A tyrosine on a helix marks the binding site on the YolD-like family protein from Holdemanella. Near it lie aliphatic side chains, a glutamate and loops with accessible backbone. The binder is a 121-residue nanobody, numbered sequentially rather than by an antibody scheme. Every structure and outcome here is a computed prediction, and none comes from an assay.

Target: KNFKEMIQECEVEIVSPRILSQDDYEILNKRVHEIQKGKLVTIEYYDRINYKRITGVVSKINLDTQILQIVKTKINLKQISYIQLEE

Starting nanobody: QVQLVESGGGLVQAGGSLRLSCAASGFTSSNYYMHWYRQAPGKEREWVAAISSSGGSTHYADSVKGRFTISRDNAKNTVYLQMNSLKPEDTAVYYCNVLEYDGYTLGDFYWGQGTQVTVSS

Backbone model:
């Protein structure tokens, strides 16, 4: 394989997930029930490849389907690793 | 897989007490959080209380502090909500909810079918 093909094949770096400490999991559980439509939040989530972070106003949350929508981004609640309520 | 069954609801006069139970089964992890939520007619579902799987951490909404106590019996895999000094505004369907820790993220949400609590004046 030439160098260019190797770069393309490694184009996606998979970041290993970080263990969520018991203290951090407790904080996450306290904050998850405070997410509501209209709240400004910062969410970090892990999509099996990388951690992604988004800050924005919650446009939709459905607890039965476990979908949180911030602007145009849909996030599965189960993927969330960090929540910060900005107001 | 995870199954949650609420019980203990009913009709009670203001000032009375009820104890709700949530029997849980089908967990694959010993690390999880259990919540009680409630929903009154025409209102959004409201968080009430939470307890860690160990029982060492408990939290309450301001509207129920001092009146409601969440507890658990690990041998029965059951969480309880002791509701004292009940008020008509506590009338709602009460739901049990479980968040199952996966080591890295919030994990899966599971809901029970709910149990009706009606408080008459």

The binder's CDR3 runs past the target's Leu20, Tyr25 and Lys78, while its CDR1, CDR2 and framework meet the helical stretch from Gln22 to His33. Each candidate is built on the incumbent, the best design so far, and compared with it.

With aspartate in place of Ser57 and tyrosine in place of His59, predicted affinity is essentially unchanged. The new ring rests on the target's Lys30, as histidine did. Asp57 brings a negative charge near the target's Glu26, which the serine only grazed, with no evident net cost. Neither swap is kept.

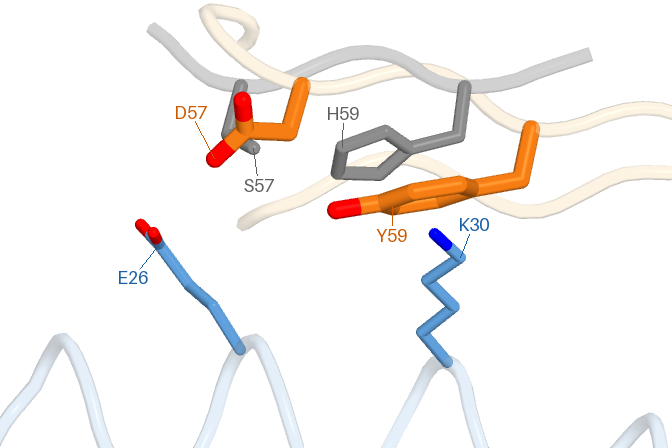
Tyr59 and Asp57 near the target's Glu26 and Lys30, with old side chains gray, new ones orange and target residues blue. The close-ups each come from a single predicted structure, whose polar contacts are dashed; the text counts only contacts that most of the models share.

Arginine in place of both Tyr101 and Tyr104 is computed to be strongly unfavorable, and the complex cannot be modelled reliably. In the incumbent, Tyr101 lies against the target's Leu20 and Tyr25, and Tyr104 covers its Pro17, Arg18 and Ile19. Flexible cations are probably poor substitutes for rings here, especially beside another arginine.

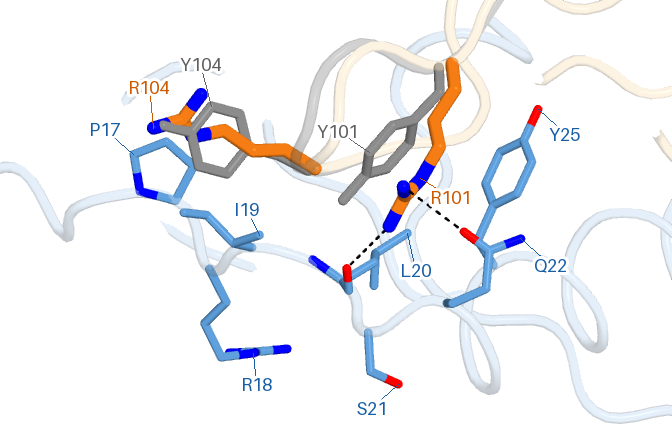
Arg101 and Arg104 with the target's Pro17 through Gln22 and Tyr25.

Tyrosine in place of both Asn31 and Phe109 decreases predicted affinity. Tyr31 leans on the target's Gln22 but lacks the asparagine's hydrogen bond to it. Tyr109 still touches the target's Gln66, but gives up a backbone hydrogen bond there and the packing against Leu77. Either loss could be responsible.

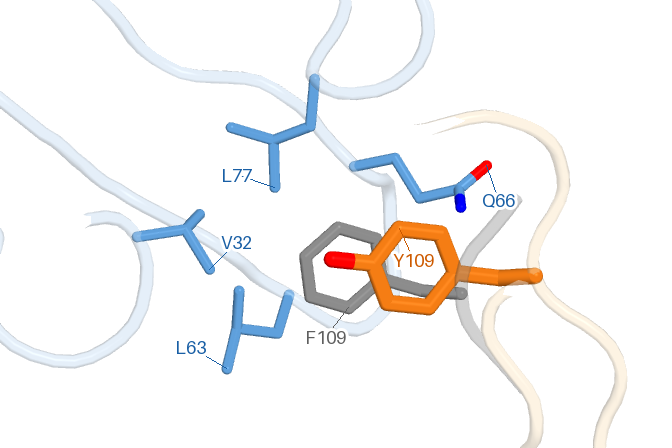
Tyr109 among the target's Val32, Leu63, Gln66 and Leu77.

Alanine in place of Gly103, with isoleucine in place of Leu106, is predicted to be very harmful and leaves the binding mode uncertain. Gly103 pairs its backbone with the target's Leu20, while Leu106 sits among its Leu28, Val32 and Leu77. An added methyl or a branch close to the main chain could distort this closely fitted loop.

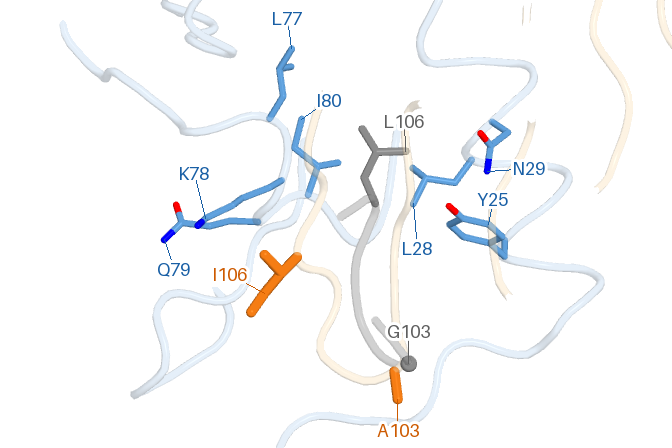
Ile106 and Ala103, overlaid on the incumbent's pose, with the target's Tyr25, Leu28, Asn29 and Leu77 through Ile80.

Serine in place of Asp108, with asparagine in place of Phe109, is computed to be favorable. The salt bridge from Asp108 to the target's Lys78 disappears, and the serine makes little contact. Asn109 leaves the target's Gln66 and Leu77 to pack against Leu63 and hydrogen-bond to Asp64. In CDR2, Ser53 gains a hydrogen bond to the target's Glu26. These polar contacts may outweigh the salt bridge, since exposed ion pairs often contribute little. This candidate becomes the incumbent.

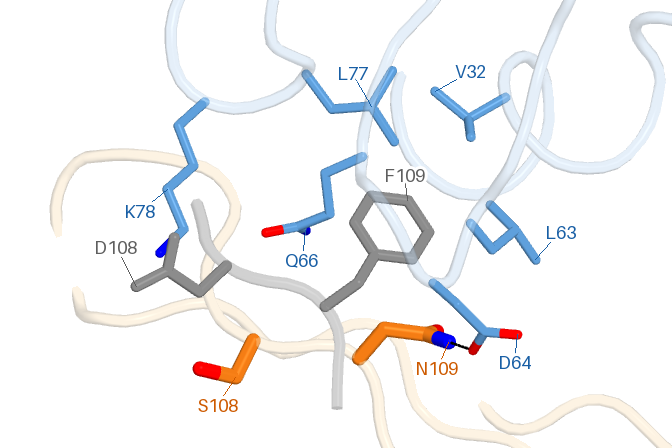
Asn109 and Ser108 near the target's Leu63, Asp64, Gln66, Leu77 and Lys78.

With arginine in place of Tyr101 and glycine in place of Leu106, predicted affinity decreases sharply and no dependable pose emerges. Both original side chains pack against the target's Tyr25, and the leucine also reaches its Leu28 and Leu77. Glycine would leave that hydrophobic patch uncovered and loosen the loop.

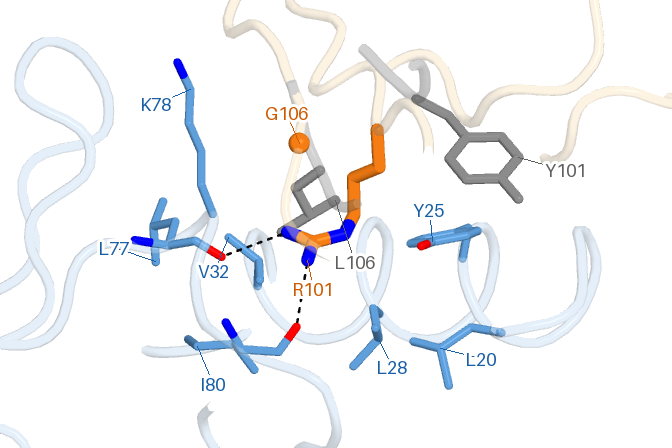
Arg101 and Gly106 with the target's Leu20, Tyr25, Leu28, Val32 and Leu77.

Serine in place of Gly103 and tyrosine in place of Ser108 are together predicted to be highly harmful, with the pose left in doubt. Gly103 now only skims the target's Ile19 and Leu20, and Ser108 its Gln66 and Lys78, so lost contacts explain little. The loop may need glycine's flexibility, or lack room for the ring.

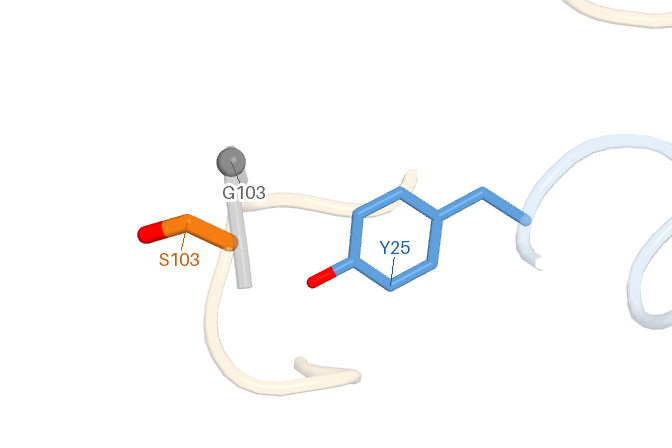
Ser103 shown with the target's Tyr25.

The candidate with threonine in place of Tyr33 and tyrosine in place of Glu100 is computed to be very unfavorable, and its placement is unresolved. Tyr33 spreads over the target's Tyr25, Glu26, Asn29 and Lys30, a span threonine is probably too short to cover. Glu100 scarcely meets the target, so its share is unclear.

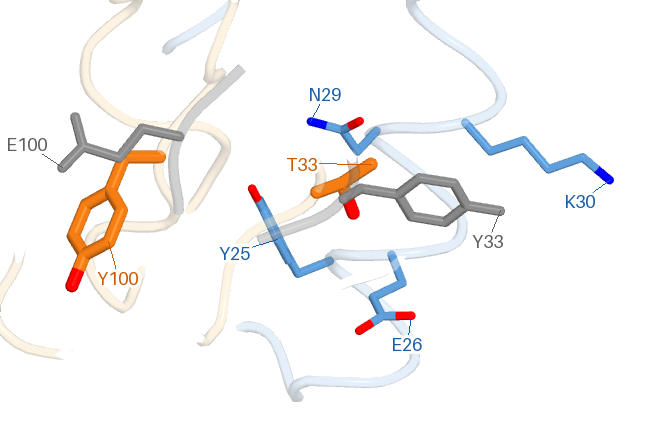
Thr33 and Tyr100 beside the target's Tyr25, Glu26, Asn29 and Lys30.

Isoleucine in place of Leu99, with phenylalanine in place of Leu106, increases predicted affinity. Phe106 keeps the leucine's contacts with the target's Tyr25, Leu28 and Leu77, extends to Asn29 and Val32, and adds a backbone hydrogen bond with Lys78. Ile99 retains a backbone hydrogen bond with the target's Tyr25 but lets go of Asn29, Val32 and His33. Fuller coverage by the ring is a plausible explanation, though the swaps are not separated. Both are carried forward in the new incumbent.

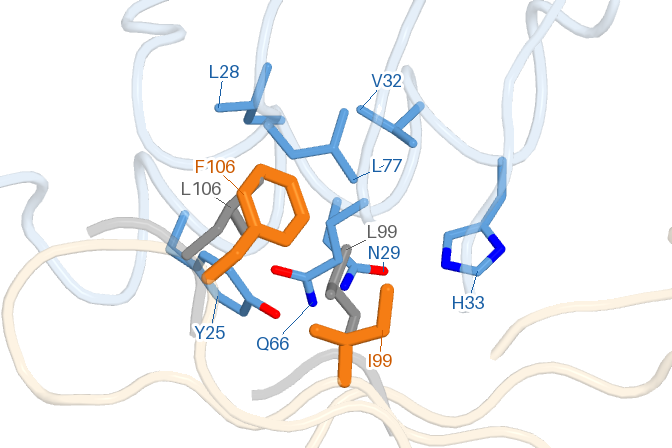
Phe106 and Ile99 among the target's Tyr25, Leu28, Asn29, Val32, His33 and Leu77.

Tryptophan in place of Phe106, with aspartate in place of Asn109, is predicted to be severely harmful and yields no trustworthy complex. The indole may overfill the space that phenylalanine occupies. Aspartate, meanwhile, cannot donate the hydrogen bonds that Asn109 offers the target's Leu63 backbone and Asp64, and would set acid against acid.

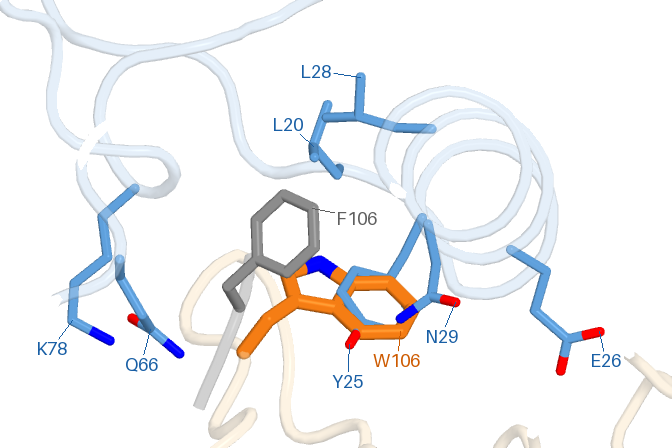
Trp106, overlaid on the incumbent's pose, with the target's Tyr25, Leu28, Asn29 and Lys78.

Predicted affinity decreases greatly with asparagine in place of Ser53 and tyrosine in place of His59. Asn53 loses the serine's hydrogen bond to the target's Glu26 and finds no lasting substitute, while Tyr59 maintains the contact with Lys30. Because Tyr59 appeared earlier in a neutral candidate, suspicion falls mainly on Asn53.

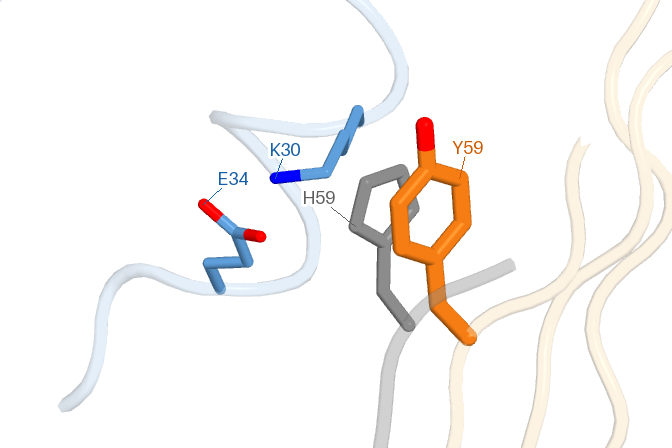
Tyr59 beside the target's Lys30 and Glu34.

Alanine in place of Ser52, with tyrosine in place of Glu100, is computed to be markedly unfavorable, with no convincing pose. Ser52 only brushes the target's Glu26, and Glu100 bonds to Tyr25 through backbone, so the contacts offer no clear cause. Tyr100 recurs in poor candidates and may disturb the loop.

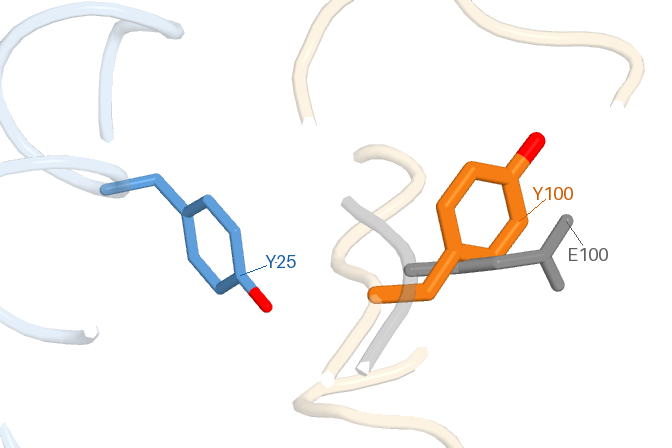
Tyr100, overlaid on the incumbent's pose, with the target's Tyr25.

The pairing of threonine in place of Tyr33 with tyrosine in place of Thr105 is predicted to be very harmful, and the docking becomes uncertain. Tyr33 now covers the target's Glu26 and Lys30, and Thr105 rests on its Lys78. Shortening the first probably sacrifices packing, while enlarging the second may crowd CDR3.

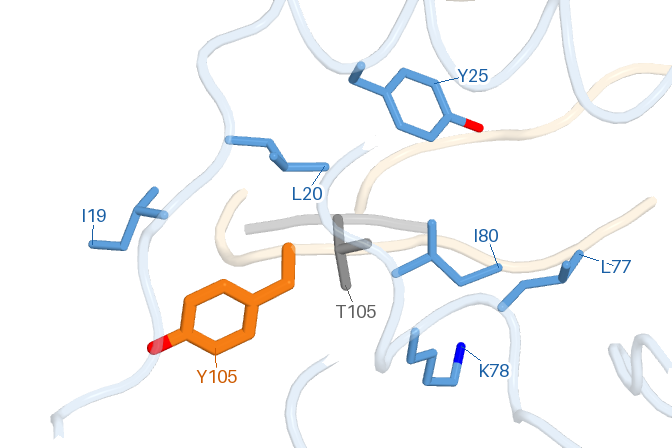
Tyr105, overlaid on the incumbent's pose, near the target's Ile19, Leu20, Leu77, Lys78 and Ile80.

Aspartate in place of Asn31 and arginine in place of Tyr101 bring a large decrease in predicted affinity. Asp31 gains a backbone hydrogen bond with the target's Gln22, which Asn31 hardly touched. Arg101 touches the same residues as the tyrosine but loses its hydrogen bond to the Gln22 backbone. Farther off, the binder's His35 and Tyr37 lose hydrogen bonds to the target's His33. Every candidate carrying Arg101 has fared badly, suggesting that reaching the same neighbors does not replace a ring.

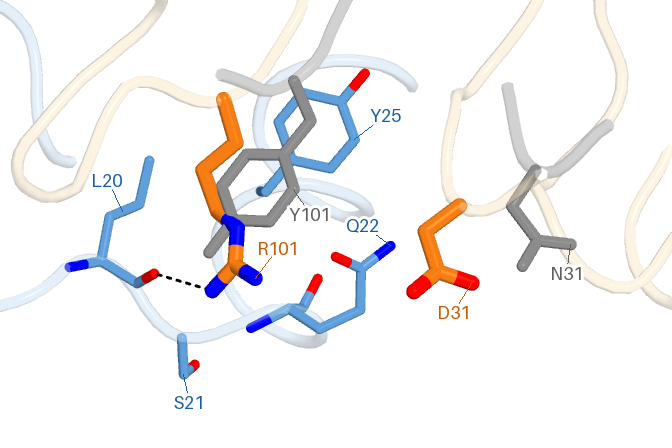
Arg101 and Asp31 with the target's Leu20, Ser21, Gln22 and Tyr25.

Aspartate in place of Ser53, with phenylalanine in place of Tyr104, is computed to be strongly unfavorable and gives no credible pose. Phenylalanine should be able to preserve the packing on the target's Ile19 and the backbone pairing with Leu20. The likelier problem is Asp53, which turns a hydrogen-bond donor facing the target's Glu26 into a like charge.

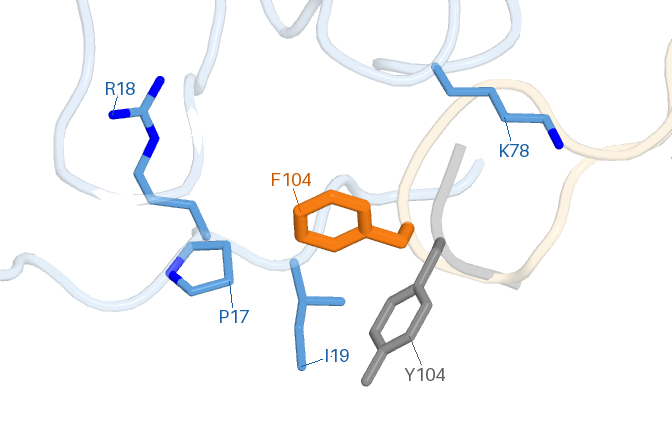
Phe104 beside the target's Pro17, Arg18, Ile19 and Lys78.

With arginine in place of Ser53 and leucine in place of Ile99, predicted affinity decreases. Arg53 trades the serine's hydrogen bond for a salt bridge to the target's Glu26 and also touches Gln22. Leu99 regains a backbone hydrogen bond with the target's Asn29, but Phe106 loses contact with that residue, and the binder's Tyr37 loses its hydrogen bond to His33. Complementary charge evidently does not guarantee a gain, though either swap may be at fault.

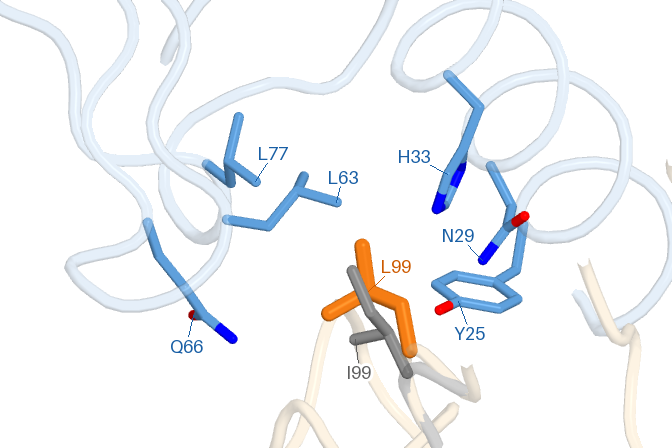
Leu99 near the target's Tyr25, Asn29, His33, Leu63, Gln66 and Leu77.

The best design is therefore the incumbent carrying Ile99, Phe106, Ser108 and Asn109. Its predicted affinity is far higher than that of the starting nanobody, and its modelled interface is moderately confident.

Final nanobody: QVQLVESGGGLVQAGGSLRLSCAASGFTSSNYYMHWYRQAPGKEREWVAAISSSGGSTHYADSVKGRFTISRDNAKNTVYLQMNSLKPEDTAVYYCNVIEYDGYTFGSNYWGQGTQVTVSS

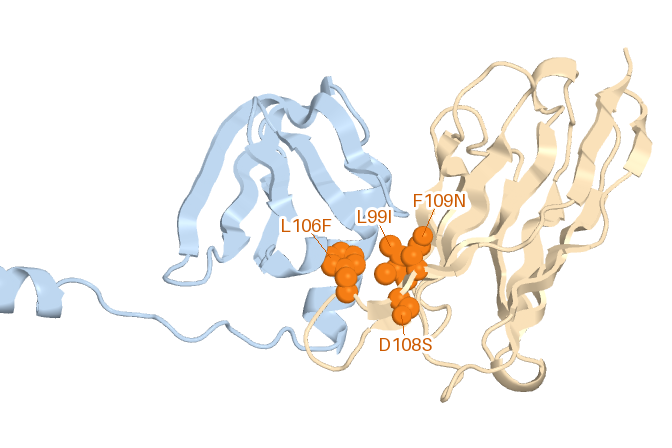
The whole final complex, with the target pale blue, the binder pale orange and side chains that differ from the start as orange spheres.

For this target, the predictions favor a CDR3 that packs around the target's Tyr25 and hydrogen-bonds to nearby backbone. In the binder, they favor tyrosine at 101 and phenylalanine at 106, alongside Ile99, to cover the target's Leu20, Tyr25, Leu28, Val32 and Leu77. Small or neutral donors suit the target's acids: Ser53 for Glu26, and Asn109, accompanied by Ser108, for Asp64. The binder's Tyr33, His35 and Tyr37 hold the helix, and Tyr104 covers the target's Ile19.

Because the swaps come in pairs, the cautions are inferences. The predictions weigh against arginine at 101, threonine at 33, tyrosine at 100, a side chain at 103, and glycine, isoleucine or tryptophan at 106. They also discourage larger residues at 53 and acids at 53 or 109. Close packing and well-placed hydrogen bonds appear to matter more here than salt bridges.